# Side-chain changes in a minibinder against an Actinomycetes tRNA adenosine deaminase-associated protein

The target was the tRNA adenosine deaminase-associated protein from Actinomycetes, or possibly one domain of it.

Target sequence: MSYFAVAAGREGDEWDAVEVDLDGVSDVEDAAEVMREAFPDADLTLLFVDADDEYLTVMRLDEGDGLRTFGSDAEYASQSRLGEALLGDLEPEDTDEIDTEDEESISARPTELDAEPVGEADVLGDLGVNGATLLALCAKEGMMPSDVVSEVAQALGFAEVLESATGA

Starting binder sequence: NDYSKDRTWQFRMEDGKIYVELVDKDGNEVIEIAALERNPDTGKITIVYLALGDDDGLDFDEKDKYLLNKYIRYAIAILKALN

The predicted pose of the binder on its target:
């Protein structure tokens, strides 16, 4: 499994970004510590994990605390150690509220993989990327996780520091 | 079947519903695949329309079925997030 992880920290109105190493991360608390060490003075710290070019994990700390997590594909993530470490304790979206007048509608689909979002889709909502927008970006055909991160960085105002941190 | 071969999947929001669609690359031909809505009184999400295979002239292969399921699950999540 391969991944690319970048942390973005905001102090006041200034953003900075740095690629981070998640080797050795075994749970969400380990990831939170990596985020704190990357930006110990930040008012807001975000972590973006692009795993296998297949799914995105977004994690957030406010003043180094209050960890919030969103994952774009919990089923795919469950197939790797890192994905299980970051998303394994999150509940999938509840689908038992679905009312199907055709009893074969959903249950007739033969799928072994569900591209299932988990966690807090509204993780960036107060920053200008509401949960519906984040979900739509993650589901948009042709969008790689890195494209989603770029769109988010542009919307939040740190696209240049992100590009400097990832483009070398 | 190649319904999705020259088309892309998309969402369209209209009148409190979310539509899952296949659209040609020029945006001129739209195939409605599913429509979902959230009942404002109960919060229950209903699939009000779903195209299924041969009955609707659609013959989805396994990749198409995977993508349909993905888009249905994301549509549900989006409707919940809009509340």
């Amino acid at each position: 499994m391969s991944y690319f992880a970048v942390a973005a920290g905001r102090e006041g109105d200034e953003w900075d970004a740095v690629e981070v190493d998640l080797d050795g991360v075994s749970d969400v608390e380990d990831a939170a510590e990596v985020m704190r060490e990357a930006f110990p003075d930040a008012d807001l710290t975000l972590l973006f994990v692009d795993a296998d070019d297949e799914y995105l994990t977004v994690m957030r700390l406010d003043e180094g605390d209050g960890l919030r997590t969103f994952g774009s594909d919990a089923e795919y993530a469950s197939q790797s150690r890192l994905g299980e470490a970051l998303l394994g304790d999150l509940e999938p979206e509840d689908t038992d509220e679905i009312d199907t007048e055709d009893e074969e509608s959903i249950s007739a689909r033969p799928t072994e993989l569900d591209a299932e979002p988990v966690g807090e889709a509204d993780v960036l909502g107060d920053l200008g990327v509401n949960g519906a927008t984040l979900l739509a970006l993650c589901a948009k055909e042709g969008m790689m996780p890195s494209d989603v991160v770029s769109e988010v960085a542009q919307a939040l105002g740190f696209a240049e520091v992100l590009e400097s941190a990832t483009g070398a | 079947n190649d319904y999705s071969k020259d088309r892309t999947w998309q969402f369209r929001m209209e009148d409190g519903k979310i539509y899952v669609e296949l659209v040609d690359k020029d945006g001129n031909e739209v195939i409605e695949i599913a429509a979902l809505e959230r009942n404002p009184d109960t919060g229950k999400i209903t699939i009000v329309y779903l195209a299924l295979g041969d009955d609707d002239g659609l013959d989805f292969d396994e990749k198409d079925k995977y993508l349909l399921n993905k888009y249905i699950r994301y549509a549900i999540a989006i409707l919940k997030a809009l509340n």

All structures and outcomes described here were computed from predicted models of the interface, and none was measured.

## I47K and N69L

The first candidate combined I47K in binder strand 4 with N69L in helix 1, and it underperformed the starting design, the initial reference, in silico. Position 47 traded nonpolar contact with target I98 for a salt bridge to target D102. L69 lay against target P110 and D114 but lost the asparagine's hydrogen bond to D114. Either change could have been responsible, and neither was kept.

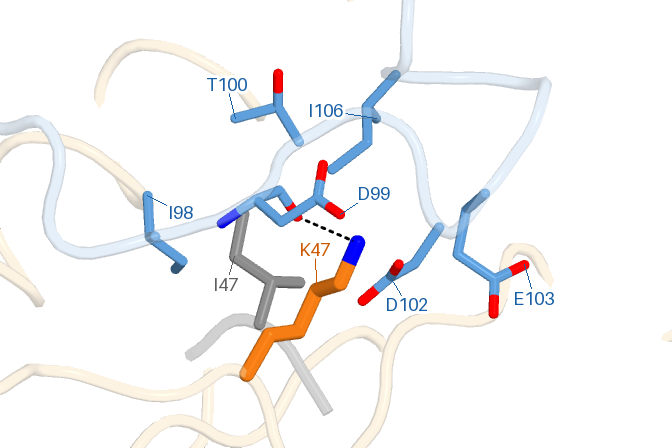
I47K near target I98, D102 and I106, with the old side chain in gray, the new one in orange and target residues in blue. In every panel, a dashed line is a polar contact in that particular model; only those that persist from model to model count as bonds in the text.

## I78Y

With I78Y in helix 1, the candidate underperformed the reference by a wide margin. The isoleucine had rested against A132 and L135 on a target helix, whereas the tyrosine variant could not be placed reliably. A large aromatic ring probably did not fit so close to that helix, and I78 stayed.

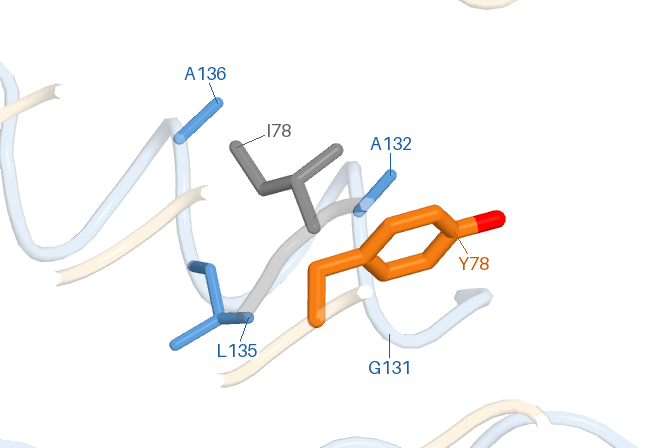
I78Y beside target G131, A132, L135 and A136.

## N1S and I72T

Pairing N1S at the binder's amino terminus with I72T in helix 1 left performance about level. Position 1 made no lasting contact in either form, and threonine lost the isoleucine's marginal contact with target I106 and R109. Elsewhere, binder I47 gained a backbone hydrogen bond to target E101, while binder N69 lost its bond to target D114. Such shifts may have offset one another. The reference was retained.

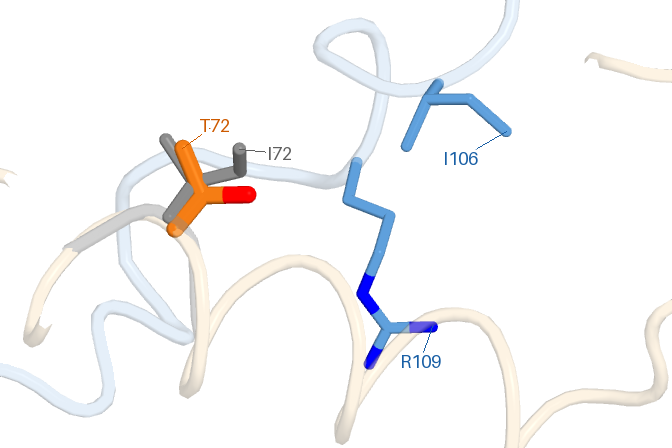
I72T with target I106 and R109.

## K70D

The helix 1 change K70D underperformed severely in silico and was discarded. The lysine had lain against target A115, but with aspartate no dependable arrangement of the complex emerged. A short, negative side chain plausibly lacked the necessary reach and was repelled by this acidic region of the target.

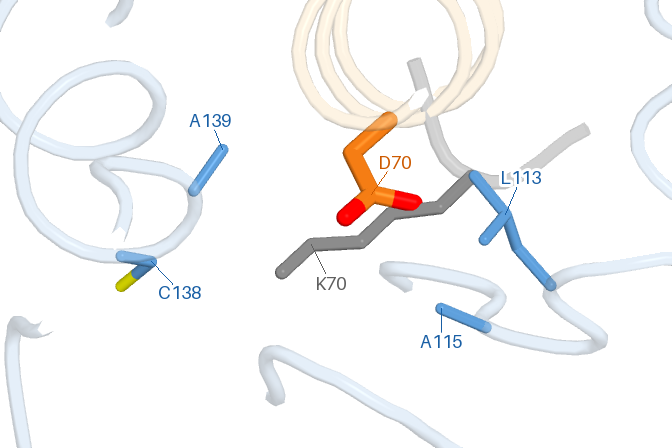
K70D among target L113, A115, C138 and A139.

## L67M

The candidate carrying L67M in helix 1 outperformed the reference in silico. Leucine had made no consistent contact, whereas methionine reached target E141, and binder R73 also gained contact with target E116. The longer, unbranched side chain probably crossed a gap that leucine could not. This candidate became the reference.

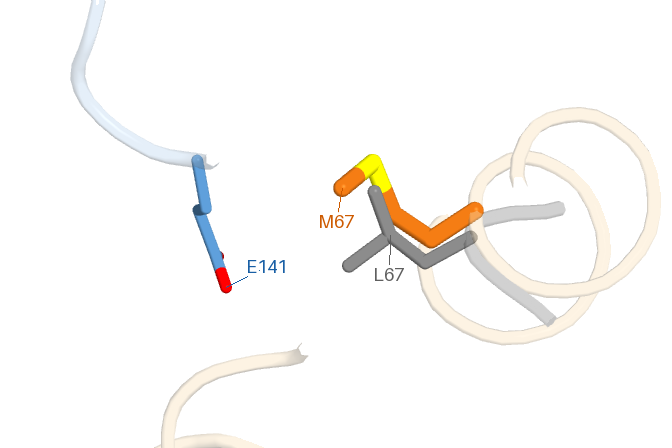
L67M next to target E141.

## Y74D

Introducing Y74D into helix 1 made the design underperform heavily. The tyrosine had hydrogen-bonded to the backbone of target S72 and nestled among target E116, P117, L135, C138 and A139. The aspartate variant had no well-defined placement, probably because a small charged group could not fill this largely nonpolar site. Y74 was retained.

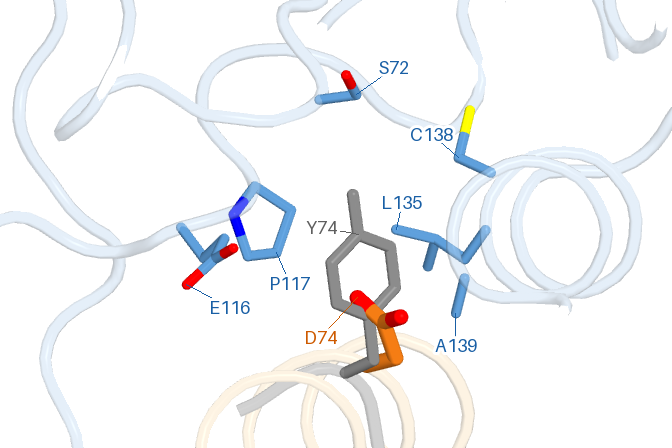
Y74D, laid onto the earlier design's pose, with target S72, P117, L135, C138 and A139.

## L52I

L52I, in a binder loop, roughly matched the reference and was not adopted. Contact with target E104 gave way to a glancing approach to target S105, and binder R73 lost contact with target E116. The result suggested that the branching of this side chain mattered little.

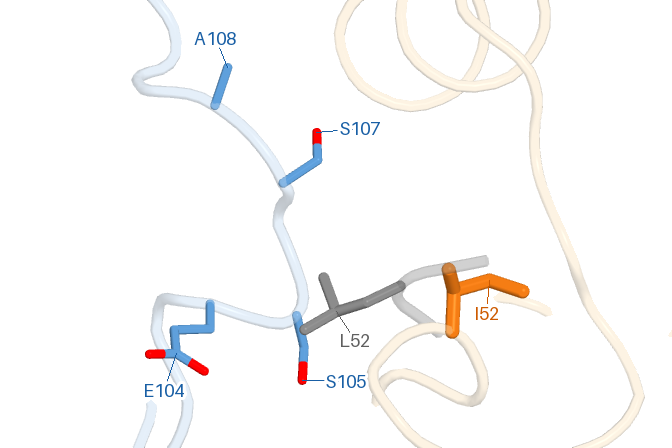
L52I near target E104, S105, S107 and A108.

## K70Y

Another change at helix position 70, K70Y, greatly underperformed the reference. In that reference the lysine touched target E116, whereas the tyrosine lay against target A115. Binder M67 lost its contact with target E141, and gains elsewhere, including a salt bridge from binder K80 to target E93, did not compensate. Together with K70D, this suggested a preference for a flexible, positive side chain, and lysine stayed.

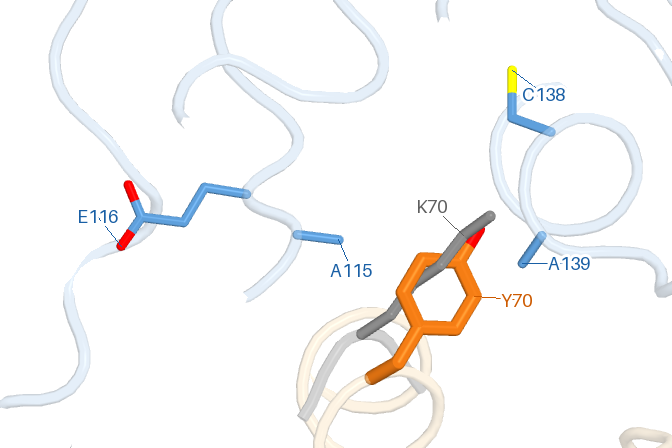
K70Y with target A115, E116, C138 and A139.

## K65E

The charge reversal K65E in helix 1 outperformed the reference in silico and was carried forward. Neither residue held a persistent target contact in this comparison, so direct contacts did not explain the gain. The effect may have been indirect, since binder K44 formed a salt bridge with target D99 and binder T46 met target E101.

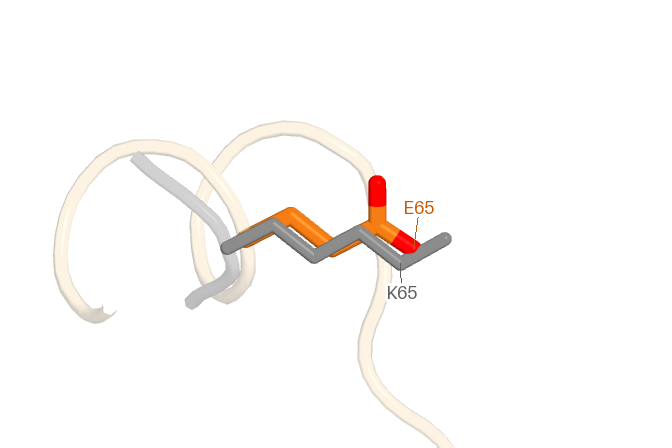
K65E, with no target residue close enough to be drawn.

## T46N and I76Y

A candidate with T46N in strand 4 and I76Y in helix 1 underperformed by a large margin. Position 46 shifted from target E101 to D99. Y76 kept the contact with target I98, reached E93 and T95, and hydrogen-bonded to the D94 backbone. However, binder K44 lost its salt bridge to target D99, and binder N69 its hydrogen bond to target D114. The cost could not be assigned to either change, and both were dropped.

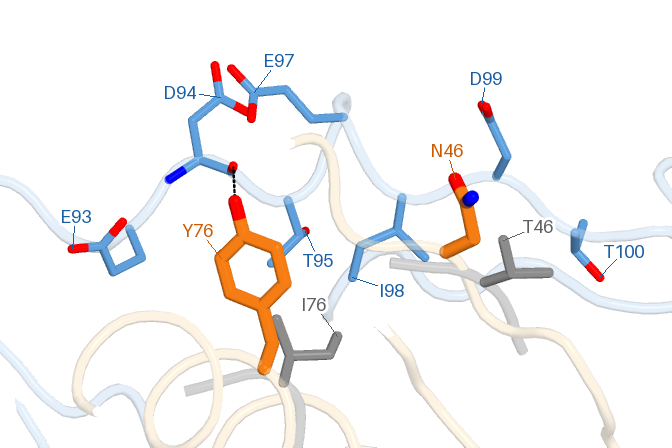
I76Y and T46N along target E93, D94, T95, I98 and D99.

## V48T

V48T in strand 4 underperformed in silico, leaving the reference in place. Valine had no stable target contact, and threonine only grazed target E101. Binder I47 gained a backbone hydrogen bond to E101, among other new contacts, while binder I78 lost touch with target A136. These shifts gave no clear explanation for the decline.

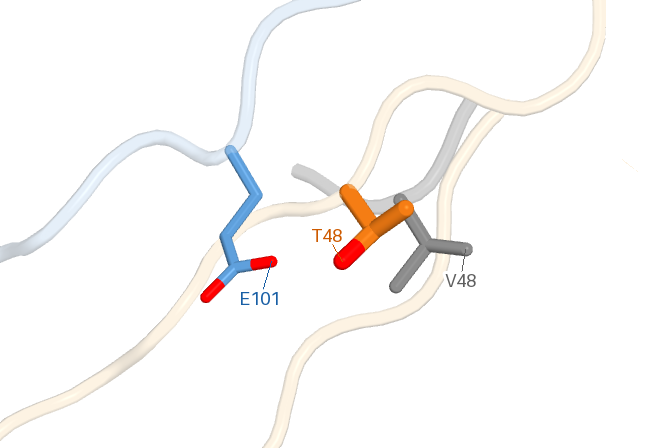
V48T beside target E101.

## R73E

Reversing a helix 1 charge with R73E produced a candidate that underperformed drastically. The arginine had contacted target P110, T111 and E116 and hydrogen-bonded to the T111 backbone. With glutamate the binder's position became uncertain, consistent with losing a hydrogen-bond donor and bringing negative charge to an acidic loop. R73 was kept.

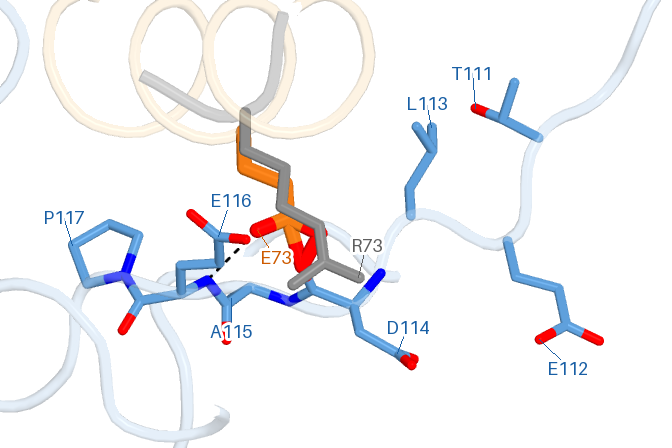
R73E alongside the target loop from T111 to P117.

## I47F and Y74M

Together, I47F in strand 4 and Y74M in helix 1 strongly underperformed the reference and were rejected. The complex could not be modelled with confidence. Binder I47 had only brushed target D99 and S105, whereas Y74 had occupied the site lined by target P117, L135, C138 and A139. Loss of the ring therefore seemed the likelier cause, although this candidate did not isolate it.

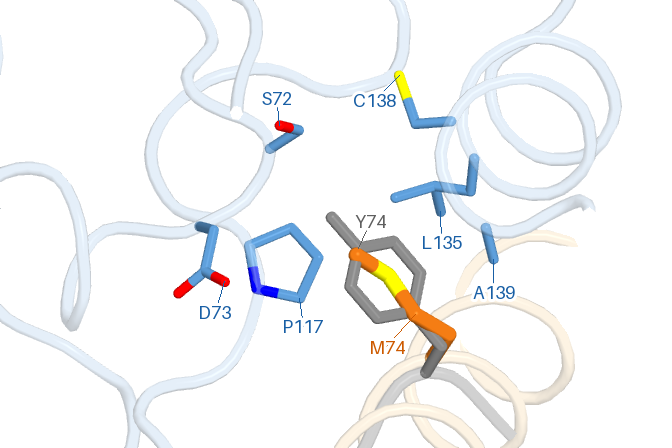
Y74M among target S72, P117, L135, C138 and A139.

## K63Y and A81V

With K63Y and A81V, near opposite ends of helix 1, the candidate outperformed the reference in silico. Y63 formed a hydrogen bond to target E141, where lysine had made no regular contact. V81 kept alanine's contact with target G131 and extended it to A132, while binder R73 lost contact with target P110. The new polar bond, the fuller nonpolar fit or both may have helped, and both changes entered the reference.

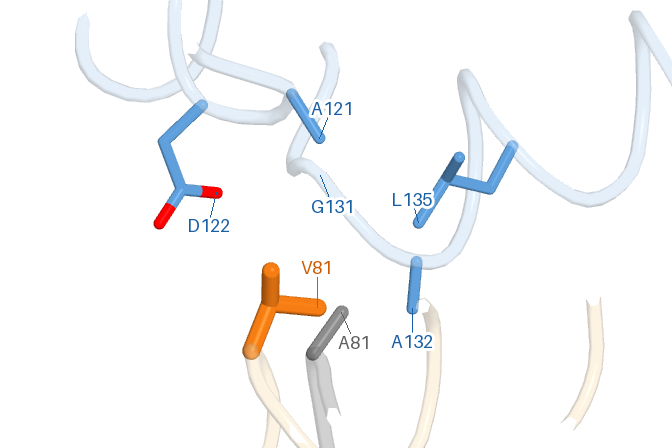
A81V near target G131, A132 and L135.

## Y71R

Y71R in helix 1 underperformed markedly in silico and was not kept. Tyrosine had rested on target A139 and hydrogen-bonded to the backbones of A139 and E141, but arginine preserved only the bond to A139. Binder T8 and Y63 also lost their contacts with target E141, and binder K70 parted from target A139. The ring thus appeared to organize the surrounding interface.

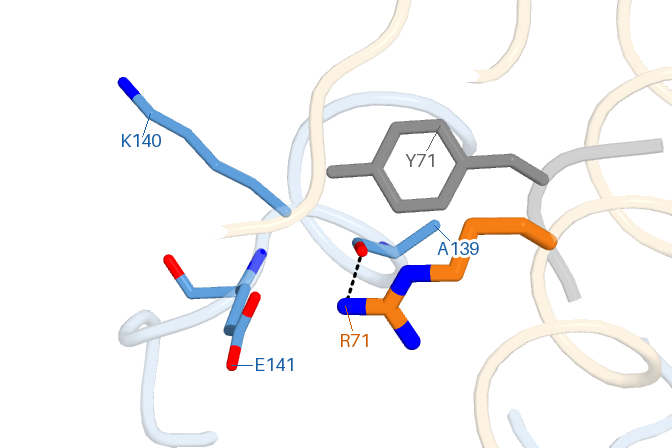
Y71R with target A139, K140 and E141.

## F60L

The loop change F60L performed on a par with the reference, which was retained. Neither side chain engaged the target consistently, which probably explained the tolerance. Binder F11 gained contact with target A136, while binder T8 lost contact with target E141.

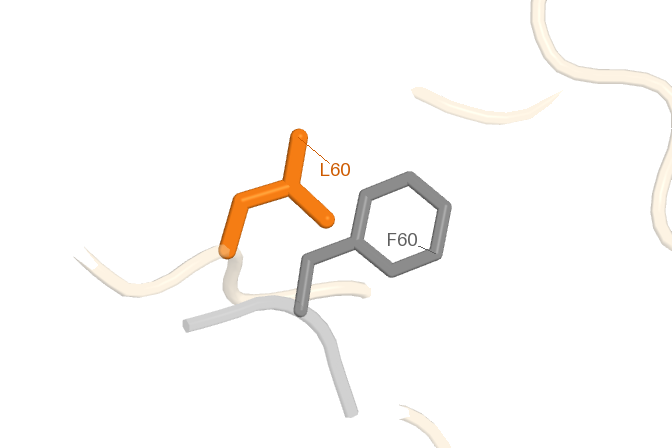
F60L, with no target residue near enough to appear.

## V48T and Y74F

Combining V48T in strand 4 with Y74F in helix 1 made little difference in silico, and the pair was not adopted. T48 again only skimmed target E101. F74 lost the hydrogen bond to target S72 but still touched that residue, along with P117, L135, C138 and A139. This suggested that the ring mattered more than its hydroxyl. Because V48T alone had underperformed an earlier reference, compensation between the changes remained possible.

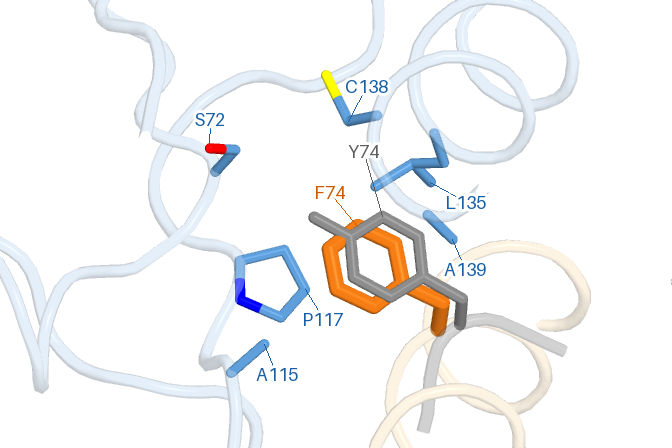
Y74F among target S72, P117, L135, C138 and A139.

## The design carrying K63Y, K65E, L67M and A81V

The best design overall carried K63Y, K65E, L67M and A81V. It far outperformed the starting design in silico, and its interface was predicted with confidence.

Final binder sequence: NDYSKDRTWQFRMEDGKIYVELVDKDGNEVIEIAALERNPDTGKITIVYLALGDDDGLDFDEYDEYMLNKYIRYAIAILKVLN

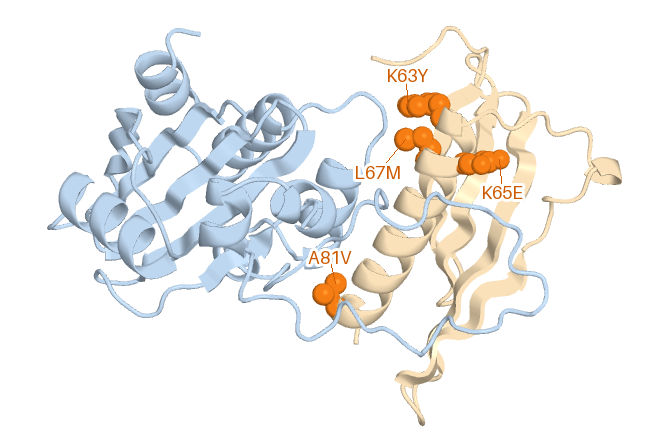
The whole final complex, with the target in pale blue, the binder in pale orange and side chains that differ from the start as orange spheres.

## What the predictions favored

The modelled interface rested mainly on binder helix 1. The predictions favored an aromatic ring at position 74, against target P117, L135, C138 and A139, and tyrosine at 71, bonded to the backbone of target A139 and E141. Aliphatic residues at binder positions 77, 78, 81 and 82 suited the helical surface formed by target G131, A132 and L135.

Near target E141, methionine was favored at binder position 67, with support from binder T8 and W9. Tyrosine at 63 also reached E141, although it was tested only together with valine at 81. Long, positive side chains were preferred at binder positions 70 and 73, beside the acidic target loop, even though R73 showed no steady contact in the final model. That preference was local, since glutamate was favored at position 65.

The predictions argued against acidic residues at binder positions 70, 73 and 74, tyrosine at 70 or 78, and arginine at 71. Extra contacts with the target loop from E93 to I106 were an unreliable guide to improvement. The favored designs preserved the aromatic and aliphatic core of the helix and added modest contacts at its ends.